Changes to a nanobody against an antibiotic biosynthesis monooxygenase

The target, an antibiotic biosynthesis monooxygenase from an Oscillospiraceae bacterium, had this sequence: MSEVKNIHKKGDNIMTPYTIYVIYSCIPGKREAFLQAMADAGIAEKVRAEDGCIFYDYYIPLDNDNDILLLEKWESKEHQQKHCEQPHMALLRSMKPEYVADGRMGEFKLL

The starting nanobody was: DVQLQASGGGSVQAGGSLRLSCVASQNLYPNYPLGWYRQVPGSQRERVALIDDEGTKYAGSVEGRFTISRDNAKNSIYLQMNNLKPEDSAVYYCRADYYAVYWGQGTQVTVSS

The two are predicted to dock like this:
Amino acid sequence: MSEVKNIHKKGDNIMTPYTIYVIYSCIPGKREAFLQAMADAGIAEKVRAEDGCIFYDYYIPLDNDNDILLLEKWESKEHQQKHCEQPHMALLRSMKPEYVADGRMGEFKLL
Amino acid sequence: DVQLQASGGGSVQAGGSLRLSCVASQNLYPNYPLGWYRQVPGSQRERVALIDDEGTKYAGSVEGRFTISRDNAKNSIYLQMNNLKPEDSAVYYCRADYYAVYWGQGTQVTVSS
């Protein structure tokens, strides 16, 4: 019954789920230390508790010793923008120079 | 996306000074660490200076000679390099840790004795 689900979209400002990826390319030898530092700071737990966080998960590529894939999904782009202003995100950013040599992000789009 | 544009490199005699500038396409203060890195051929980039909301940090080899600073109205960070030595010769890069890691293009510093 897809029309019933769309009633919320007609009556309110529509929030479009926002899905992104981030790839951290860690300094050689530092990937496990970065994962541990983030776990010790409770970064993922704090992010998952934020308003509008649908998921926030780390993955390890099989064929690369330095990269971490982060997938995150938010109820809207606005929620993700507010996420970036949180104190635990400032803490994460302060860690990155010691562990992360490079990084990139992109957006997933539904086909 | 964040775009960074570095400038101010050049050639100088040992003991001289240079000032590097890096302009960001958007305001990154205070929530984002900003830094200067340098690289000689065949080596990894090394952090020279970092500025964030807790203050500044320097590599031991440049402490007391280099100063990182920022100007929020101009979306810029700077590296004042005094008492330059031949071993300071490198390509210098600015870096911002925003959503991802963003790098400026390199600017060459060459110090001759």

The site comprised a helical stretch of the target from Gln80 to Glu98, the loop residue Val100, and strand residues Ile20, Val22, Glu72 and Ala101 to Met105. All structures and effects on binding described here came from computation, not experiment. Numbering is sequential along each chain and follows no antibody scheme. Changes were always made in the nanobody, each round building on the parent, the best design up to then.

Round 1. Leu50Thr/Val101Met/Tyr102Phe altered one CDR2 residue and two in CDR3. The starting nanobody had no reliable placement on the target, so their original contacts were unknown. The combination was predicted to diminish binding. The variant could not be placed either, leaving no structural explanation.

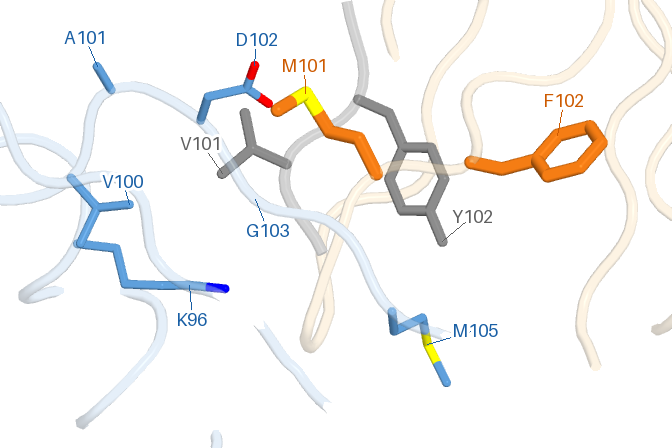
Val101Met and Tyr102Phe with target Lys96 and Val100 to Gly103; in close-ups, old side chains are gray, new ones orange and target residues blue. Throughout, dashed lines are the polar contacts of just the one model drawn; the text goes by what most predictions agree on, which may be fewer bonds.

Round 2. Tyr32Thr/Leu50Ile/Tyr98Trp changed one residue in each CDR, again with no known contacts to start from. This variant was predicted to bind more weakly. Its position remained uncertain, and the loss could not be assigned to any one change.

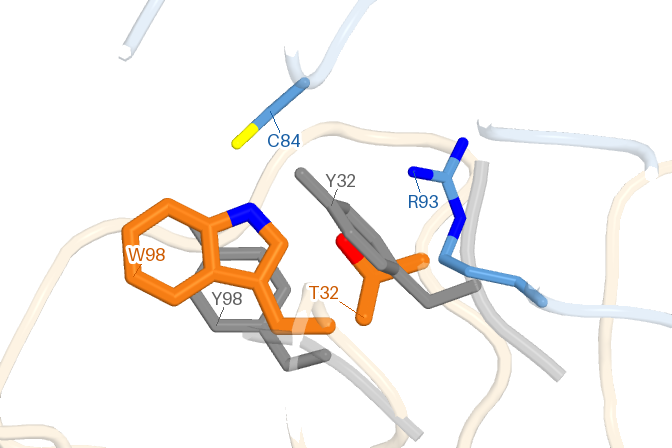
Tyr98Trp and Tyr32Thr with target Cys84 and Arg93.

Round 3. Tyr98Ala cut a CDR3 aromatic side chain, whose contacts were undefined, back to a methyl group. The change was predicted to boost binding, and the variant became the parent. The nanobody now settled into a defined position, with the backbone of its Ala98 hydrogen-bonded to target Lys96. Since that bond needs no side chain, the ring had probably kept the loop from approaching closely.

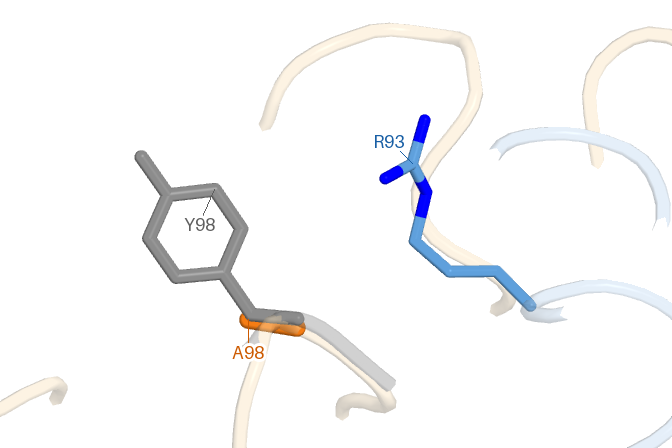
Tyr98Ala with target Arg93.

Round 4. Ala100Pro replaced a CDR3 residue that rested against target Arg104. The modelled interface deteriorated sharply, and the binding mode was no longer clear. Proline restricts the backbone and lacks an amide hydrogen, both of which may be unsuitable for a segment lying beside a target strand.

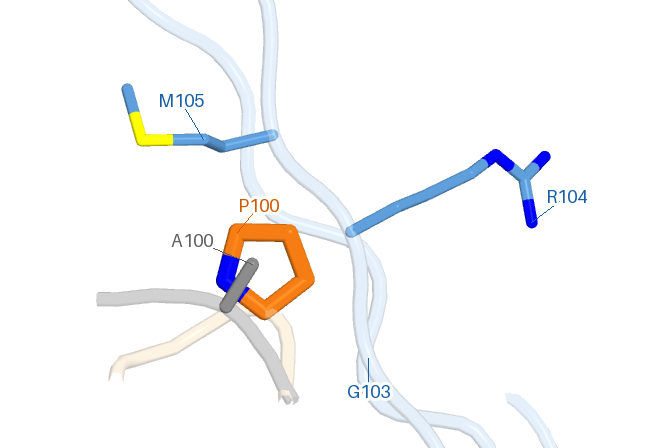
Ala100Pro, overlaid on the parent's pose, with target Gly103, Arg104 and Met105.

Round 5. Arg95Thr shortened a residue at the base of CDR3 that hydrogen-bonded to the backbone of target Val100 and Ala101. This was predicted to be very harmful, and no dependable placement remained. Threonine was presumably too short to reach the carbonyl oxygens available to arginine's long side chain.

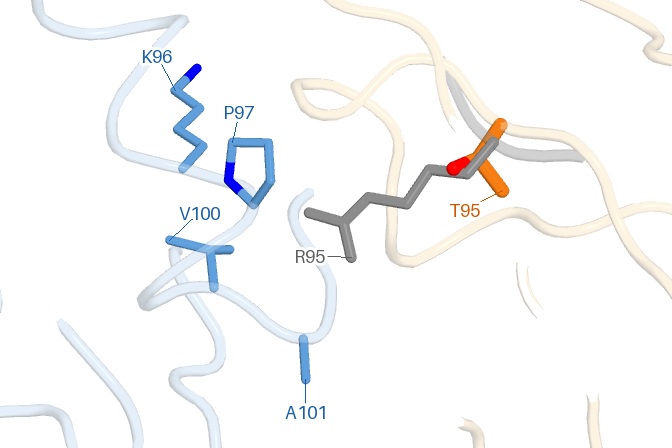
Arg95Thr, overlaid on the parent's pose, with target Lys96, Pro97, Val100 and Ala101.

Round 6. Tyr29Ser/Asn31Phe/Pro33Asp remodelled CDR1. Tyr29 had no consistent partner, Asn31 grazed target Ala90 and Arg93, and Pro33 lay against target Arg93 and Pro97. Together the changes were predicted to destabilize the complex severely, and its geometry became uncertain. Pro33 had the firmest contacts to lose, although this round could not separate the three effects.

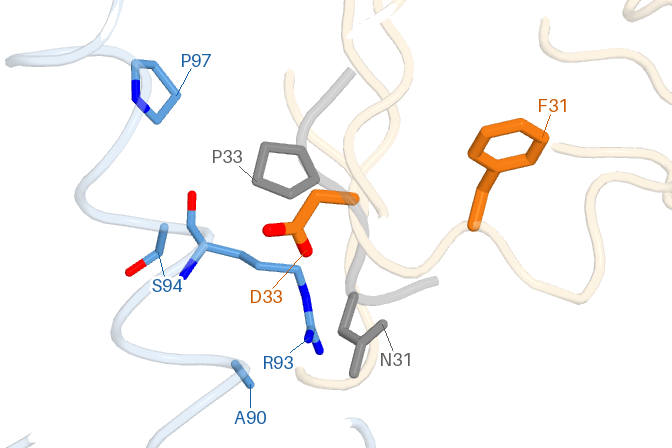
Pro33Asp and Asn31Phe with target Ala90, Arg93, Ser94 and Pro97.

Round 7. Pro33Arg/Lys57Arg/Tyr99Phe involved all three CDRs. Pro33 touched target Arg93 and Pro97, while Lys57 made no lasting contact. Tyr99 nestled among target Ile20, Val22, Cys84 and Met105 and hydrogen-bonded to target Glu72 and Gln80. The variant was predicted to bind far more weakly and could not be positioned reliably. A positive charge beside target Arg93 or the missing tyrosine hydroxyl could each have contributed.

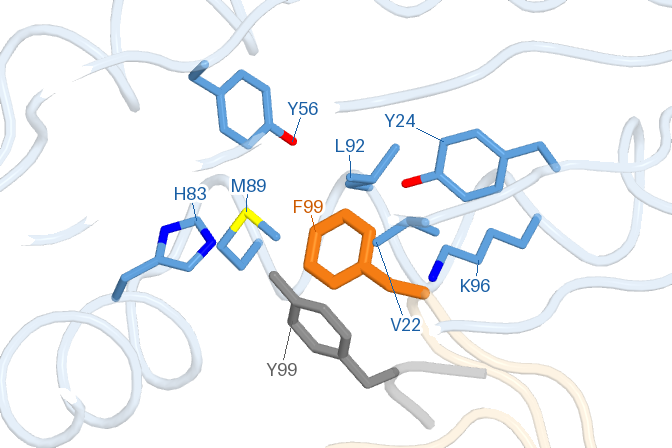
Tyr99Phe, overlaid on the parent's pose, with target residues including Val22, His83, Met89 and Lys96.

Round 8. Pro33Asp, now made alone, replaced the CDR1 ring that met target Arg93 and Pro97. It was predicted to diminish binding greatly, leaving no clear binding mode. Aspartate might in principle pair with the target arginine, but proline's nonpolar surface and rigid backbone apparently mattered more. This change alone could account for round 6.

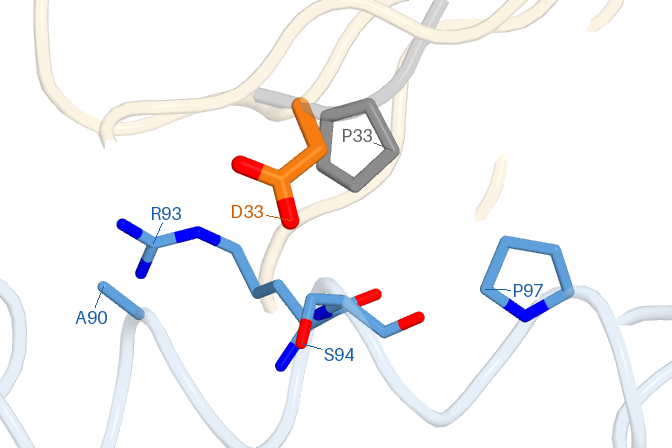
Pro33Asp with target Ala90, Arg93, Ser94 and Pro97.

Round 9. Arg95Phe put an aromatic ring in place of the side chain bonded to the backbone of target Val100 and Ala101. A large deterioration of the modelled interface followed, and the nanobody lost its defined position. Phenylalanine's side chain donates no hydrogen bonds, so bulk alone seemed unable to replace arginine.

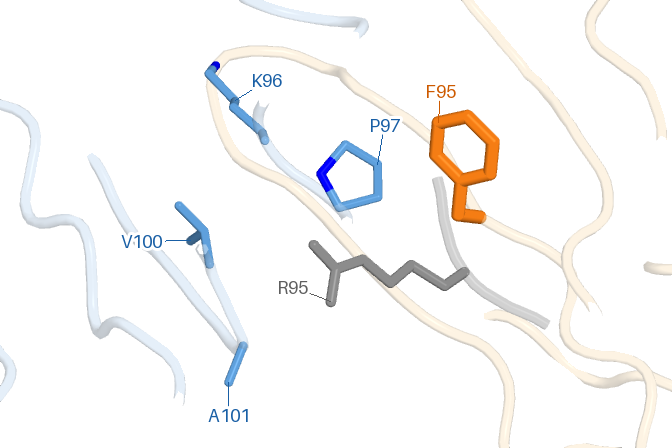
Arg95Phe with target Lys96, Pro97, Val100 and Ala101.

Round 10. Tyr32Arg/Arg95Thr/Tyr99Trp changed three contacting residues. Tyr32 leaned on target Arg93, Arg95 held the target backbone, and Tyr99 occupied the pocket by target Val22 and Glu72. The set was predicted to be highly harmful, and the placement became unreliable. Arg95Thr had done comparable damage alone, so little could be learned about the other two.

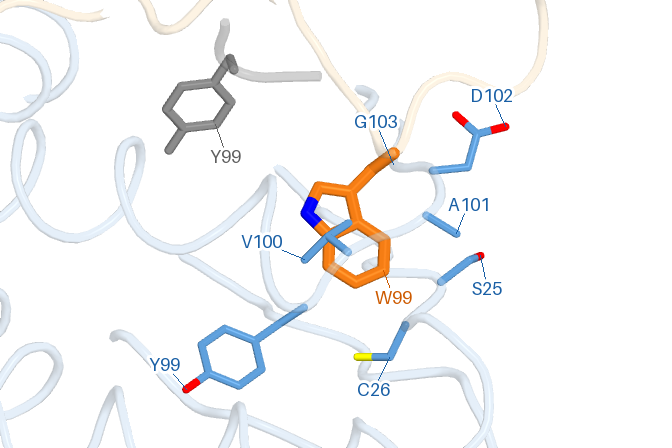
Tyr99Trp, overlaid on the parent's pose, with target residues including Ser25, Cys26 and Val100 to Gly103.

Round 11. Val101Met lengthened a CDR3 residue that touched target Asp102 and Gly103 and shared a main-chain hydrogen bond with the latter. The change was predicted to destabilize the complex greatly, and no trustworthy arrangement emerged. Compact, β-branched valine favors an extended backbone and may have fitted the edge of the target strand better than flexible methionine.

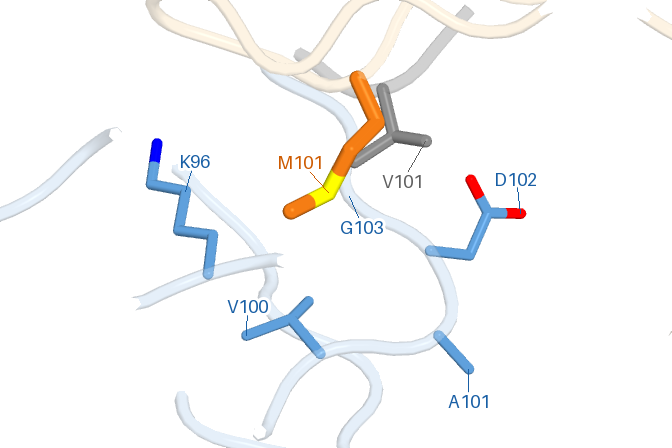
Val101Met with target Lys96 and Val100 to Gly103.

Round 12. Asp97Tyr enlarged a CDR3 residue in contact with target Pro97. The variant was predicted to bind more weakly, though the loss was smaller than in round 11. Its placement was uncertain. The ring may have crowded the target helix, or the acidic group may have been useful near target Lys96.

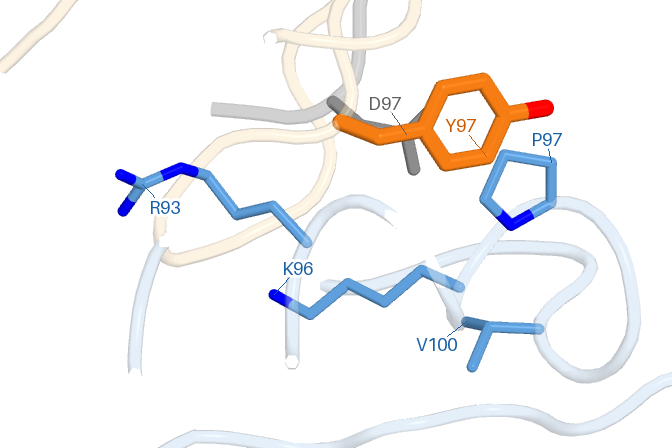
Asp97Tyr with target Arg93, Lys96, Pro97 and Val100.

Round 13. Tyr99Phe, on its own, removed only the hydroxyl from the CDR3 residue that sat against target Ile20, Val22, Cys84 and Met105 and bonded to target Glu72 and Gln80. The modelled interface deteriorated drastically, and the binding mode became undefined. The pocket appeared to need a polar tip as well as a ring, probably to satisfy its own hydrogen-bonding groups.

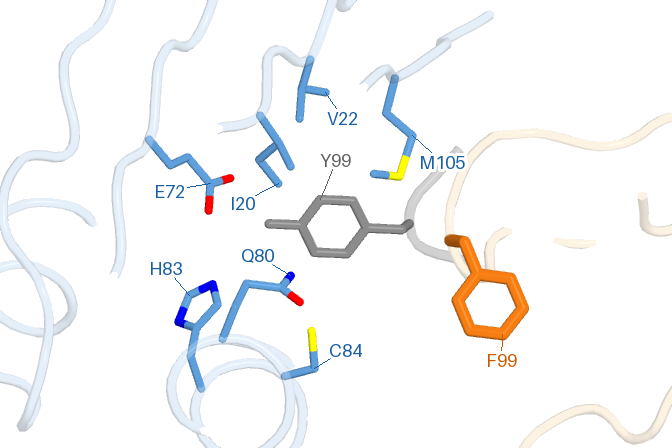
Tyr99Phe, overlaid on the parent's pose, with target Ile20, Val22, Glu72, Gln80, His83, Cys84 and Met105.

Round 14. Ala100Arg introduced a long, charged side chain where alanine touched target Arg104. It was predicted to diminish binding severely, and the nanobody could no longer be placed with assurance. Repulsion between the two arginines was one plausible cause, and burial of a charge near target Met105 another.

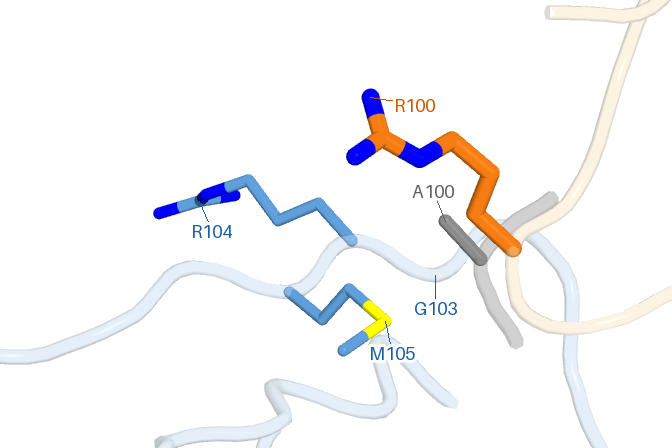
Ala100Arg with target Gly103, Arg104 and Met105.

Round 15. Asn31Trp/Lys57His/Arg95Phe replaced a residue that brushed target Ala90 and Arg93, one with no regular contact, and the arginine bonded to the target backbone. Much weaker binding was predicted, with no settled geometry. Round 9 had shown that Arg95Phe sufficed for such a loss, so the other changes could not be judged.

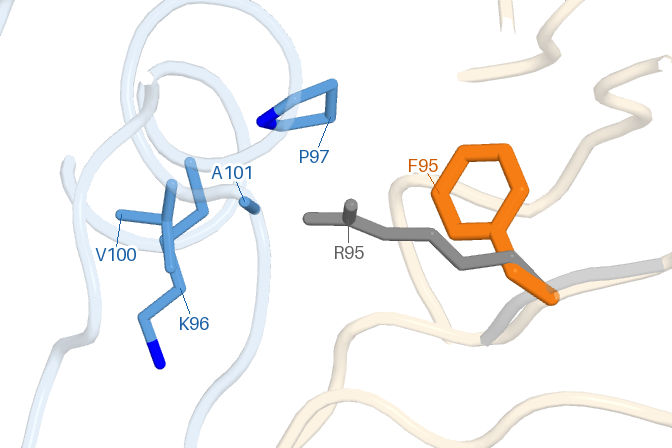
Arg95Phe, overlaid on the parent's pose, with target Lys96, Pro97, Val100 and Ala101.

Round 16. Pro33Val/Arg95Tyr/Val101Ile altered the contacts with target Arg93 and Pro97, the backbone of target Val100 and Ala101, and target Asp102 and Gly103, respectively. The combination was predicted to destabilize the complex strongly, and its arrangement was unresolved. All three positions had proved sensitive individually, but none of these particular replacements was tested alone.

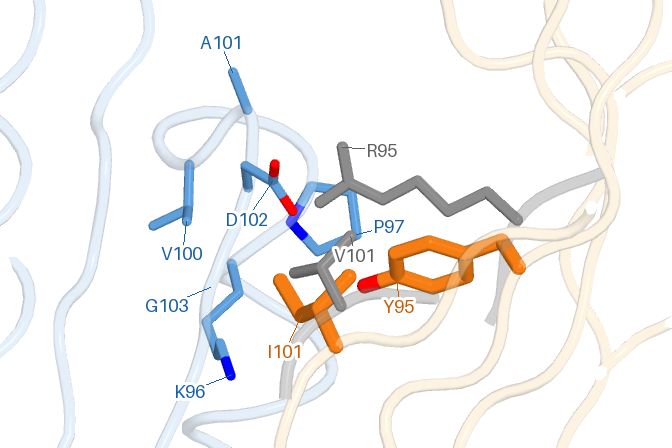
Val101Ile and Arg95Tyr with target Lys96, Pro97 and Val100 to Gly103.

Round 17. Ala100Ile placed a branched hydrocarbon at the CDR3 position next to target Arg104. This was predicted to boost binding greatly, and the variant became the parent. Ile100 spread across target Gly103, Arg104 and Met105, probably covering surface that alanine left bare, without proline's backbone constraint or arginine's charge. Neighboring contacts shifted too. The nanobody's Arg95 and Trp103 gained hydrogen bonds to the backbone of target Lys96 and Ala101, respectively. Its Val101 exchanged target Gly103, main-chain bond included, for target Val100, and its Tyr99 lost touch with target Ile20.

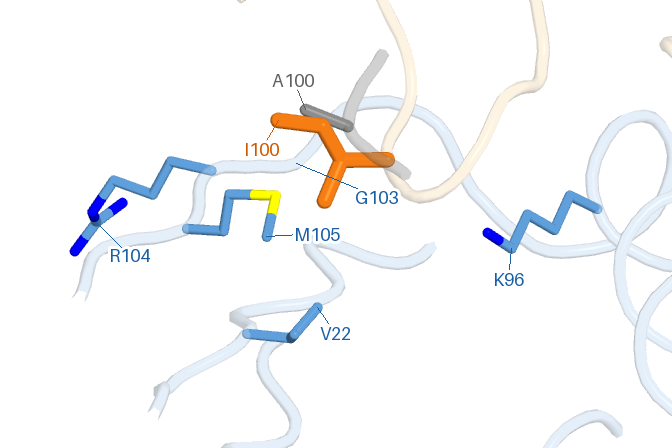
Ala100Ile with target Val22, Lys96, Gly103, Arg104 and Met105.

Round 18. Ile100Met substituted an unbranched chain for the isoleucine lying on target Gly103, Arg104 and Met105. The change was predicted to be harmful. Methionine kept those partners and also reached target Val22, but the nanobody's Tyr99 lost both its packing and its hydrogen bond with target His83. The longer chain may have intruded on the tyrosine's pocket, so that the added contact cost a more valuable one.

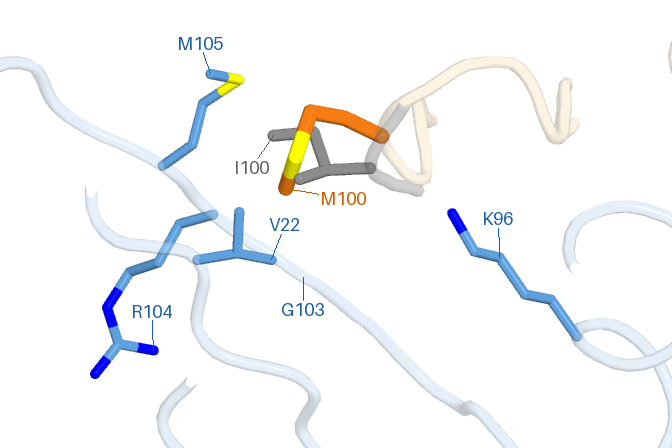
Ile100Met with target Val22, Lys96, Gly103, Arg104 and Met105.

Round 19. Tyr29Phe/Tyr32Thr/Asp52Ser changed CDR1 and CDR2. Tyr32 rested on target Arg93, whereas Tyr29 and Asp52 had no persistent partners. The modelled interface improved, and all three changes were kept. Phe29 now lay against target Cys84, Glu85 and Arg93, Thr32 only skimmed target Arg93, and Ser52 made no stable contact. The new aromatic packing was a plausible source of the gain, but no variant isolated it.

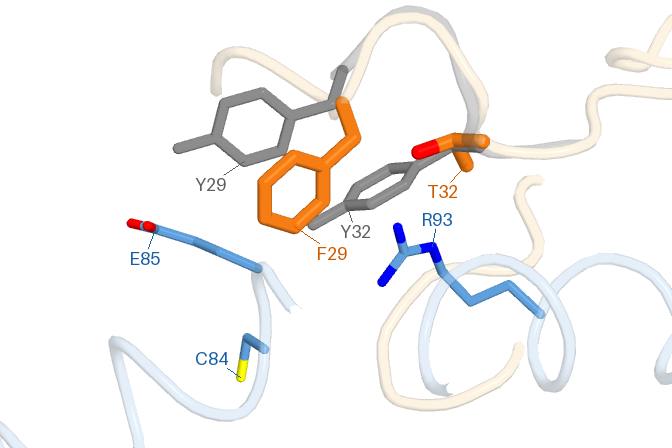
Tyr29Phe and Tyr32Thr with target Cys84, Glu85 and Arg93.

The best design, Tyr29Phe/Tyr32Thr/Asp52Ser/Tyr98Ala/Ala100Ile, had a well-defined modelled interface and was predicted to bind far more tightly than the starting nanobody. Its sequence was: DVQLQASGGGSVQAGGSLRLSCVASQNLFPNTPLGWYRQVPGSQRERVALISDEGTKYAGSVEGRFTISRDNAKNSIYLQMNNLKPEDSAVYYCRADAYIVYWGQGTQVTVSS

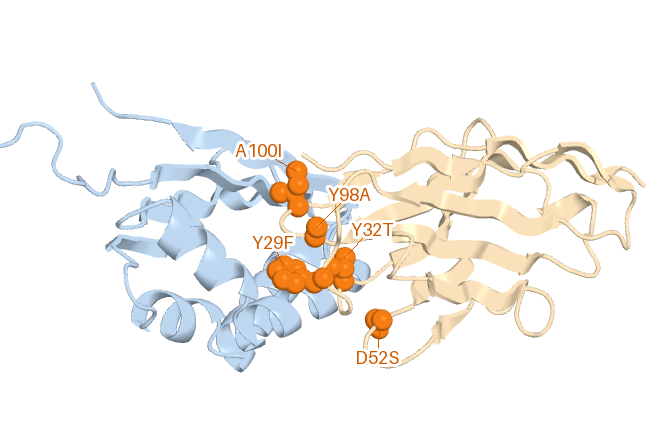
The final complex, with the target pale blue, the nanobody pale orange and side chains that differ from the start as orange spheres.

The predictions favored an interface carried by the nanobody's CDR3. Position 99 called for tyrosine, with its ring among target Val22, Cys84, Met89 and Met105 and hydrogen bonds to target Glu72 and His83. Arginine at 95 reached the backbone of target Lys96 and Val100. Aspartate suited 97, a small residue 98, a branched hydrophobic residue 100, and valine 101.

Around this core, the models favored the nanobody's Pro33 against target Arg93 and Pro97. Its Phe29 and Leu50 added packing, Asn31 hydrogen-bonded to target Arg93, and framework Arg47 formed a salt bridge with target Glu98, although none of these was tested singly. The predictions argued against replacing the nanobody's Arg95, removing its Tyr99 hydroxyl, or introducing aspartate at 33, tyrosine at 97 or 98, proline or arginine at 100, and methionine at 100 or 101.